Researcher: The target is a PLD phosphodiesterase domain-containing protein from Eubacteriales, and the binder is a 66-residue minibinder.
Target sequence: MLRISGTGCIGSDIFEINVSTNIDNIIQTPYVICNQKMYGDLKEICSRSVKTELIINAVESGANPFGCTDYLNQKKDVRQTGSYVYEYVGTQALHTKTVLAGDTLSIVGSCNLDMRSVYLDTEMMLFIECKELNETLREHTEKLKLKSRQVAPDGTIIDGENYQIIEQSVGKRIFYGILRILIIPFRHLL
Starting design: EEEFDFRIRADDDDDDDDDDASIVIVAVLNKDKNELHLEIYSSGDEEIEIRIPADDDVRIRAYLRR

Folding the sequences together gives this model.
């Protein structure tokens, strides 16, 4: 039985999958809140895959101000893992936690890619080895990407087919500026 | 003739601060029908219901971390 915990069970399973397809891994999570170990694991996944895509809520769409604020502080670290980031800009936030690894493995469950889910909370994940399911879920993620803006690893924003960069108001930028400083010592609790 | 039935409900007490967002995942492997049925429901726009053939190569493992 593989564990999803601070031992890195989910990371270990993805890490052990060596697939040479064009779209190797898709990670869908509402928020990404990583410590350095988790970044290291993600970098290794990216280095071993043809491509790893990460679909998260854009700050505009996210419901969790702490997760959104942490992402603003961490955007560079996230993309420097080598991930192709898709920031979903829909009317409602995404909540599904899904990993599609290679062409046969689908992982669905309650575990966000964040320190709280990995180290602190009780989580349950289903590992489903089924090629047709993997293909069907990948088709679903393509619909999400159409409503997302892509952030290349070098930081370049690539317009999605339906969306462009949305500027925040001055007041909102000041609010997040203050919050970005205040949350730094508490990242492990987010 | 055995069925494998896994159900997960994750209330998002830890990642939602604006509504009663939740996610429900139901996975049923019915060997008599050679069918995998997956349902994913969320309070947002994410609703997935999939019924697909499940041959002998299909495997489901559930992991609980505490």
């Amino acid at each position: 039985m593989l564990r999803i915990s601070g031992t890195g069970c989910i990371g270990s399973d993805i890490f052990e999958i060596n697939v040479s397809t064009n779209i190797d891994n898709i990670i869908q999570t509402p928020y990404v809140i990583c410590n350095q170990k988790m970044y290291g694991d993600l970098k290794e996944i990216c280095s071993r895959s043809v491509k790893t895509e990460l679909i998260i809520n854009a700050v505009e769409s996210g419901a969790n101000p702490f997760g959104c604020t942490d992402y603003l502080n961490q955007k560079k670290d996230v993309r420097q893992t080598g991930s192709y980031v898709y920031e979903y800009v829909g009317t409602q936030a995404l909540h599904t936690k899904t990993v599609l690894a290679g062409d046969t493995l689908s992982i669905v469950g309650s575990c966000n890619l964040d320190m709280r889910s990995v180290y602190l909370d009780t989580e349950m994940m289903l590992f489903i080895e089924c090629k047709e399911l993997n293909e069907t879920l990948r088709e679903h993620t393509e619909k999400l990407k159409l409503k997302s803006r892509q952030v290349a690893p070098d930081g370049t924003i690539i317009d999605g087919e339906n969306y462009q960069i949305i500027e925040q108001s001055v007041g909102k930028r000041i609010f997040y500026g203050i919050l970005r400083i205040l949350i730094i010592p508490f990242r492990h609790l987010l | 003739e055995e069925e494998f039935d896994f159900r997960i409900r994750a209330d998002d007490d830890d990642d939602d601060d604006d509504d009663d967002a939740s996610i429900v995942i139901v996975a049923v492997l019915n060997k008599d029908k050679n069918e995998l049925h997956l349902e994913i429901y969320s309070s947002g726009d994410e609703e997935i219901e999939i019924r697909i053939p499940a041959d002998d190569d299909v495997r489901i493992r559930a992991y609980l971390r505490r």
Which part of the target does the binder cover?

Modeller: Mostly one exposed strand, E123 to E129, and the helix after it, where the target's L133, T136 and L137 form a greasy face. Strand 5 of the binder pairs with the target strand, backbone to backbone. The binder's other strands cover the helix and the loops around H95 and V108, and its aspartate-rich loop, D11 to D20, lies near the target's K97, R116 and D121. Structures and outcomes alike are computed: a model's score for the predicted interface labels each design, and no assay is involved.

Researcher: Start with D45V/V58P. In the reference, D45 on strand 4 hydrogen-bonds to the target's T91 and rests against Q92. V58, in the loop before strand 5, covers the target's C130. What happens?

Modeller: The design scores far below the reference, which stays as it is. The model can't place this version with confidence, so there are no new contacts to read. Proline is rigid and lacks a backbone N-H, which may suit the approach to strand 5 poorly, but the two edits aren't separated.

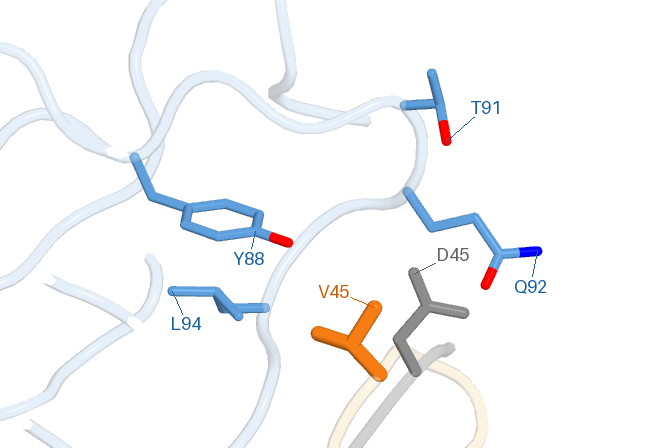
D45V, with the old side chain in gray, the new one in orange and the target's Y88, T91, Q92 and L94 in blue. These views use one predicted model apiece and draw its polar contacts as dashes; the text goes by what most predictions agree on, which may be fewer bonds.

Researcher: Next, L38Y/I40M, both on strand 3. L38 sits against the target's L133, while I40 only grazes T96 and V108. Does the larger tyrosine help?

Modeller: The pair is predicted to be strongly deleterious, and the reference is kept. Again the placement is too uncertain to give contacts. Tyrosine is bulkier and more polar than leucine, a possible mismatch with L133, though I40M may share the blame.

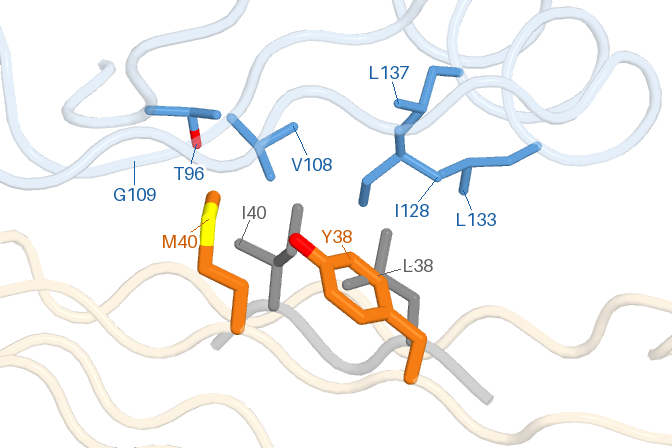
L38Y and I40M near the target's T96, V108, G109, I128, L133 and L137.

Researcher: What about L36M/D57Y? L36, on strand 3, covers the target's C130 and L133. D57 is in the loop before strand 5, at the fringe of E129.

Modeller: Predicted affinity decreases by a large margin, so the reference doesn't change. No trustworthy pose comes with it, and the chemistry doesn't explain the size of the drop: methionine is still greasy, and removing an acid near the target's E129 shouldn't hurt on charge alone.

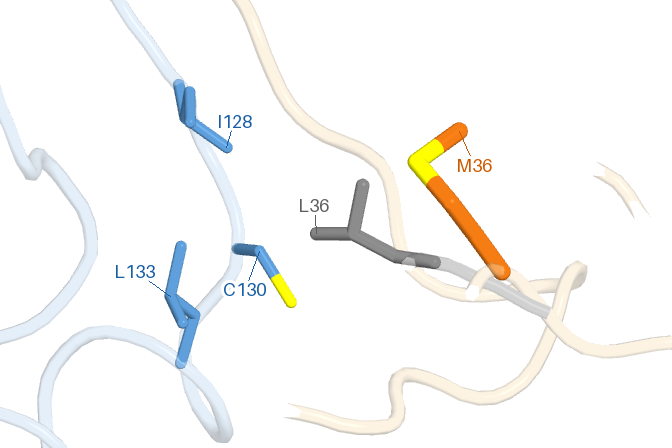
L36M laid onto the earlier design's pose, with the target's I128, C130 and L133.

Researcher: Then D16F/D18I, in the long acidic loop. D16 lightly meets the target's A63, and D18 has no lasting contact with the target.

Modeller: This is predicted to impair binding severely, and the reference stands. The modelled position is unreliable here too. One plausible reason is that both edits put greasy side chains in a loop that offers them little to bury against.

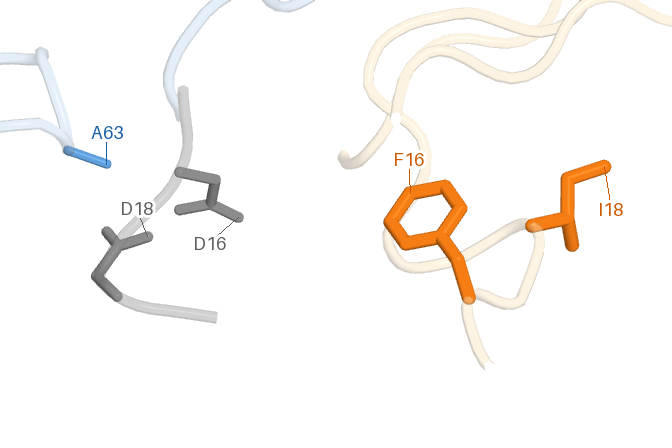
D16F and D18I laid onto the earlier design's pose, near the target's A63.

Researcher: Now three edits at once, I25V/I52V/Y63W. I25 on strand 2 covers the target's V108 and G109. I52 on strand 4 lies against E132 and L133. Y63 on strand 5 touches L2, I4 and F127, and its backbone pairs with that of M125.

Modeller: The design scores above the reference and replaces it. W63 keeps the backbone pairing and now lies against the target's M125 and F127, giving up L2 and I4. V52 holds both of its contacts, while V25 has only a light touch on V108, G109 and L126. Elsewhere, I40 gains T96, P53 gains E132 and I48 loses L137. Tryptophan's larger aromatic surface may suit M125 and F127, but the gain belongs to the three edits together.

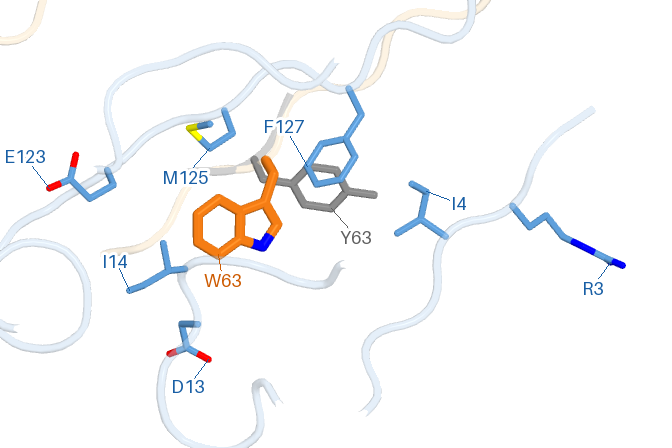
Y63W near the target's R3, I4, D13, I14, E123, M125 and F127.

Researcher: From that new reference, take F6Y/A27D/I40V. F6 on strand 1 covers the target's L126. A27 on strand 2 skims L126 and I128, and I40 now rests on T96 and V108.

Modeller: It scores below the reference, so nothing is carried forward. The pose isn't dependable enough to list contacts. A27D is the easiest edit to suspect, since it puts a negative charge beside the greasy L126 and I128, but this design can't prove it.

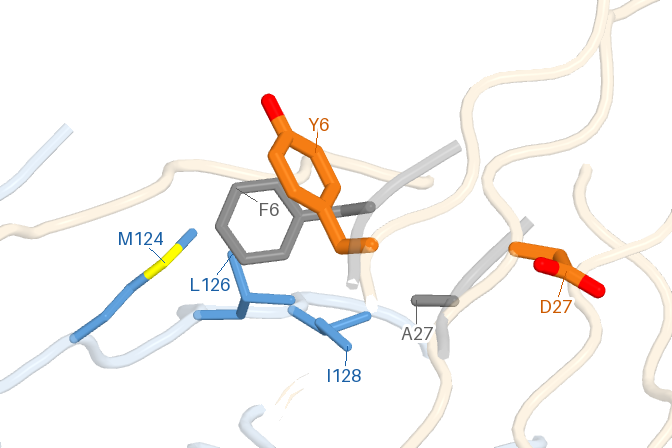
F6Y and A27D near the target's M124, L126 and I128.

Researcher: D45V comes back in D45V/P53K. D45 now has only Q92 of the target beside it, and P53, at the end of strand 4, leans on E132.

Modeller: The pair is predicted to be beneficial, and it becomes the reference. V45 has no lasting contact with the target, and K53 lightly meets E132. Around them, V25 settles on G109, L38 reaches V108 and S42 hydrogen-bonds to H95. In exchange, I40 leaves T96, and E46 loses its hydrogen bonds to T96 and to the backbone of H95. A lysine near the target's acidic E132 is favorable on charge, which may contribute. D45V is evidently tolerated in this setting.

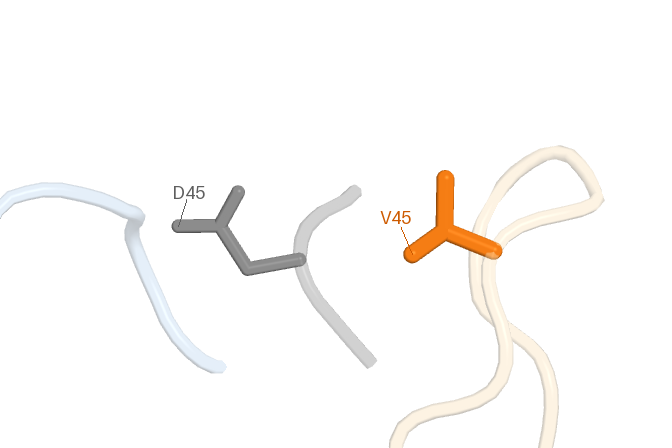
D45V, with the old binder laid onto the new pose and no target residue close enough to draw.

Researcher: F6Y returns too, in F6Y/L64I/R66N. F6 still covers L126, L64 on strand 5 lies on the target's M124, and R66, at the chain's end, has no stable partner.

Modeller: Predicted affinity falls sharply, and the reference holds. With no reliable placement, the contacts can't say which edit matters. L64I stays greasy and R66 had no contact to lose, so the size of the drop is unexplained.

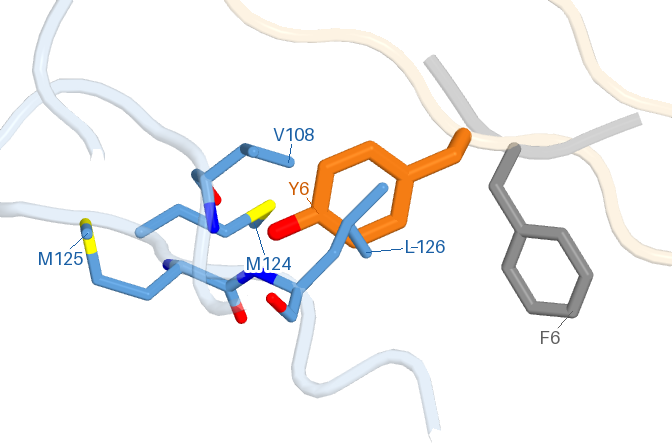
F6Y laid onto the earlier design's pose, near the target's V108, M124, M125 and L126.

Researcher: Try leucine at the same position, in F6L/S42N. F6 is on L126 as before, and S42, on strand 3, touches and hydrogen-bonds to the target's H95.

Modeller: This one is predicted to impair binding, and the reference is unchanged. L6 shifts from L126 to the target's L2. N42 stays beside H95 without the hydrogen bond. I8 also loses M125, and E47 loses L94 and its hydrogen bond to the backbone of H95. Leucine has no aromatic ring, so it may fill the space by L126 less well, though S42N could matter as much.

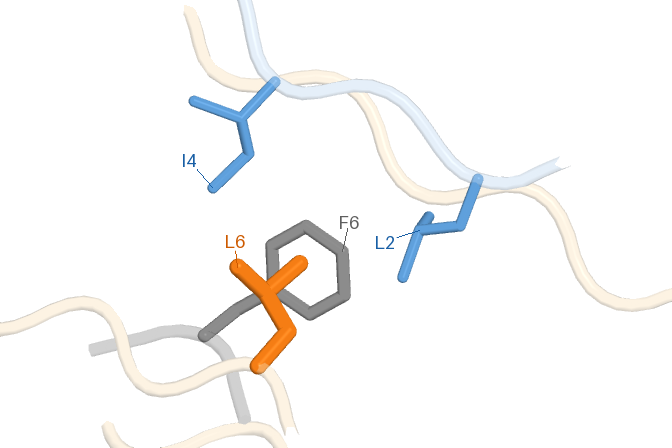
F6L near the target's L2 and I4, with the old binder laid onto the new pose.

Researcher: I40V/R59A next. I40 rests on the target's V108. R59, on strand 5, pairs backbone to backbone with E129 and also lies against it.

Modeller: The score is far below the reference, which remains. The binder takes a different pose: V40 meets L2, and A59 keeps no stable contact. Losing a positive charge beside the target's E129 probably hurts, but I40V came along with it.

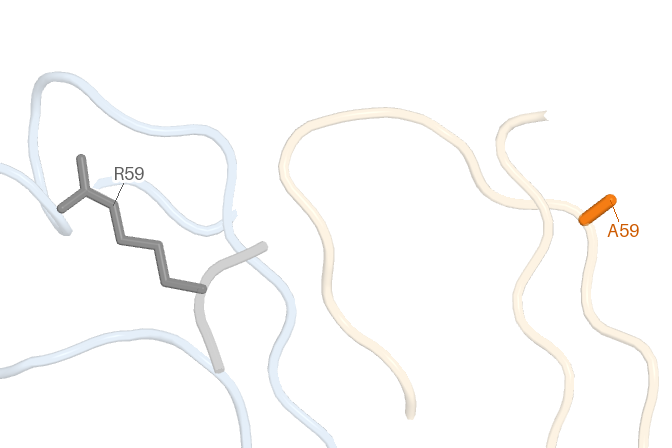
R59A, with the old binder laid onto the new pose and no target residue close enough to draw.

Researcher: Consider D13H/R65K. D13, in the acidic loop, only brushes the target's R116 and D121. R65 on strand 5 pairs with E123 through the backbone, lies on V118 and Y119, and hydrogen-bonds to the backbone of V118, Y119 and D121.

Modeller: It is predicted to improve binding and becomes the reference. H13 hydrogen-bonds to the target's D114 and D121 and rests on R116 and S117. K65 keeps the E123 pairing, the contacts with V118 and Y119, and the hydrogen bond to the backbone of D121. Nearby, D14 forms a salt bridge with K97. Histidine probably suits this spot because it removes a negative charge facing two target aspartates, but the edits weren't tested apart.

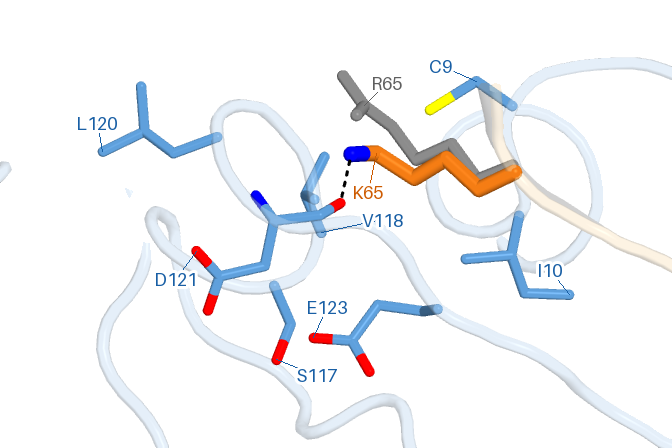
R65K near the target's C9, I10, S117, V118, L120, D121 and E123.

Researcher: Does H13 have to be histidine? H13Y/L36Q changes it, along with L36, which still covers the target's C130 and L133.

Modeller: The combination is predicted to be strongly deleterious, so H13 and L36 both stay. The model gives no firm pose. Glutamine is polar where L36 met a greasy surface, a likely cost, and what H13Y does by itself remains open.

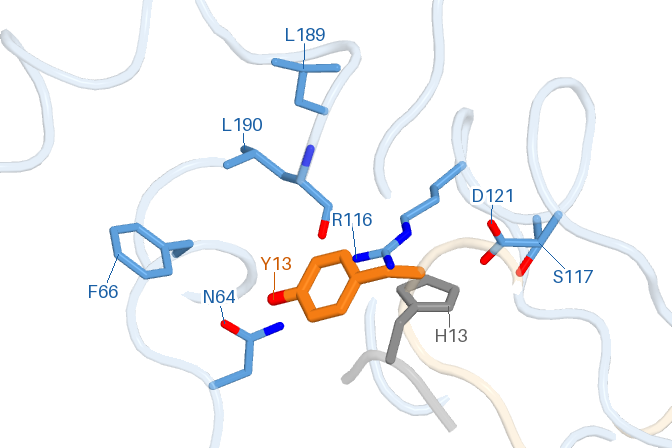
H13Y laid onto the earlier design's pose, near the target's N64, F66, R116, S117, D121, L189 and L190.

Researcher: I48F/R61Y puts in two aromatics. I48 on strand 4 sits against the target's L137 and H140, and R61 on strand 5 pairs with the backbone of F127.

Modeller: Predicted affinity decreases greatly, and the reference survives. F48 keeps L137 but loses H140. Y61 holds the backbone pairing and adds contact with R3 and F127. Farther off, L38 loses V108, and E47 loses L94 and its bond to the backbone of H95. Phenylalanine may be too bulky where isoleucine fitted, though the edits can't be told apart.

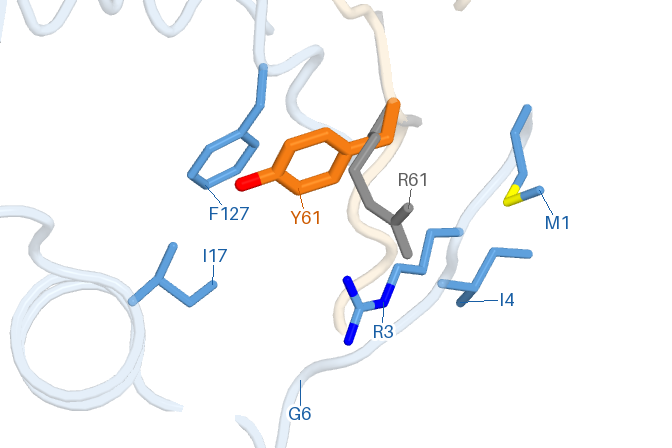
R61Y near the target's M1, R3, I4, G6, I17 and F127.

Researcher: D14S/A62I, then. D14 lies on the target's P30 and Y31, with a salt bridge to K97 and a hydrogen bond to N112. A62, on strand 5, hardly reaches M125 and L126.

Modeller: The design scores above the reference and takes its place, even without that salt bridge. S14 stays on P30 and Y31, and its backbone hydrogen-bonds to N64. I62 now covers M124, and I60 gains L126. H13 adds a hydrogen bond to N112 and contact with D114, while S42 keeps its hydrogen bond to H95 but less of the surrounding contact. The extra greasy surface of isoleucine against M124 is a likely help, with D14S's share unknown.

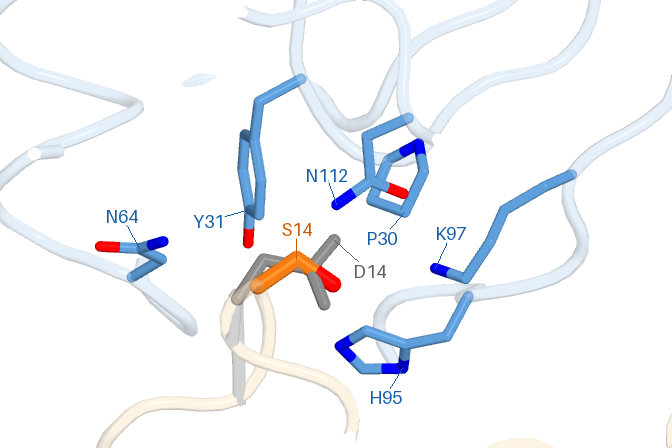
D14S near the target's P30, Y31, N64, H95, K97 and N112.

Researcher: What does F6Y/D16P do here? F6 is still on L126, and D16 has slight contact with the target's A63, N64 and P65.

Modeller: It is predicted to be neutral, so the reference stays. Y6 remains on L126, and P16 rests on N64. S42 regains contact with H95, but H13 loses D114, D15 loses H95 and V25 loses V108. Tyrosine keeps the aromatic ring, which may be why it is tolerated.

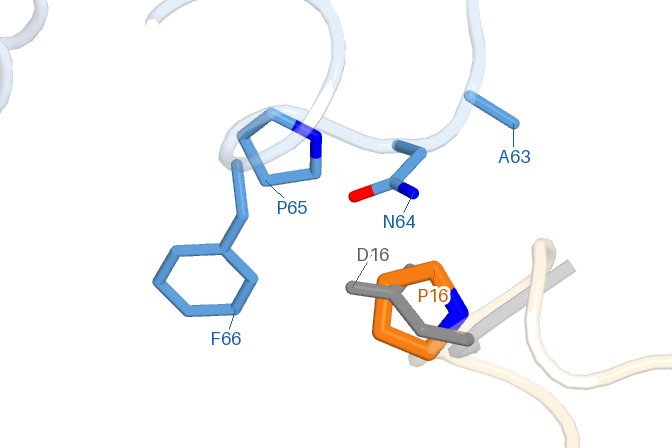
D16P near the target's A63, N64, P65 and F66.

Researcher: And F6Y/S42R/R66N? F6 covers L126 and S42 hydrogen-bonds to H95. R66 now lies on the target's L120 and D121 and hydrogen-bonds to the backbone of Y119 and L120.

Modeller: The score drops below the reference, which is kept. Y6 holds L126, and R42 both touches and hydrogen-bonds to H95. N66 merely grazes T122. R61 gains a salt bridge with the target's D13 and I62 gains L126, but H13 loses N112 and D114, and I23 loses S110. The shorter, uncharged asparagine gives up R66's contacts near D121, a plausible cost.

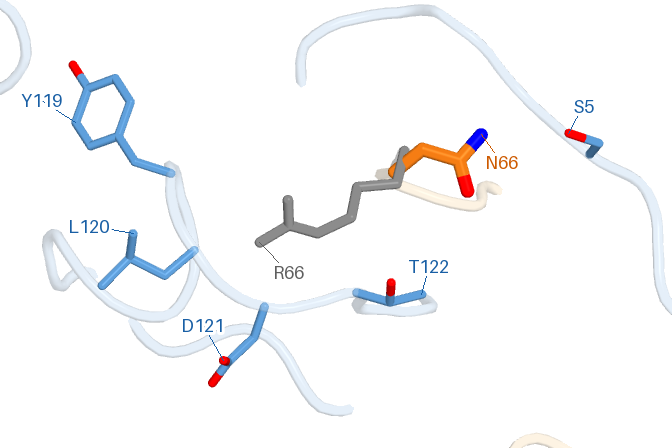
R66N near the target's S5, Y119, L120, D121 and T122.

Researcher: So which design ends up best?

Modeller: The one carrying I25V, I52V, Y63W, D45V, P53K, D13H, R65K, D14S and A62I. It scores far above the start, though whether it really binds is unknown.
Final design: EEEFDFRIRADDHSDDDDDDASIVVVAVLNKDKNELHLEIYSSGVEEIEIRVKADDDVRIRIWLKR

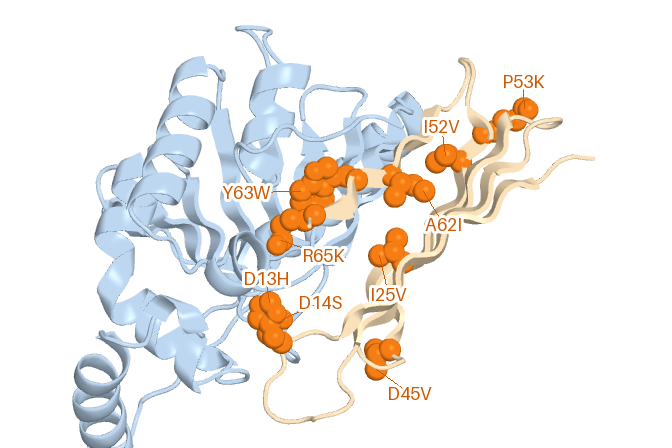
The whole final complex, with the target in pale blue, the binder in pale orange and the side chains that differ from the start as orange spheres.

Researcher: What does this target want from a binder?

Modeller: The predictions favor a strand paired with E123 to E129, as R59, R61, W63 and K65 do through their backbones. Between them, I60 and I62 offer greasy side chains to M124, L126 and I128, and W63 gives a broad aromatic surface to M125 and F127.

Against C130, L133 and L137, they favor compact greasy residues: L36, L38, I48, I50 and V52. Every design that changed L36, L38 or I48 scored far lower, always with a second edit present. At position 6, by L126, an aromatic looks safest: tyrosine was neutral in one pairing, and leucine came with a loss.

Near D114 and D121, a hydrogen-bonding, non-acidic side chain such as H13 looks better than aspartate. Long, positive side chains suit K65 and R66, beside the 117 to 121 backbone, and R59, beside E129. S42 is best left small and polar near H95, since asparagine and arginine both appeared in weaker designs.

What to avoid, more tentatively: a charge facing L126 and I128, greasy residues in the acidic loop, and proline at position 58. Most edits were tested in company, so these are leads to test one at a time.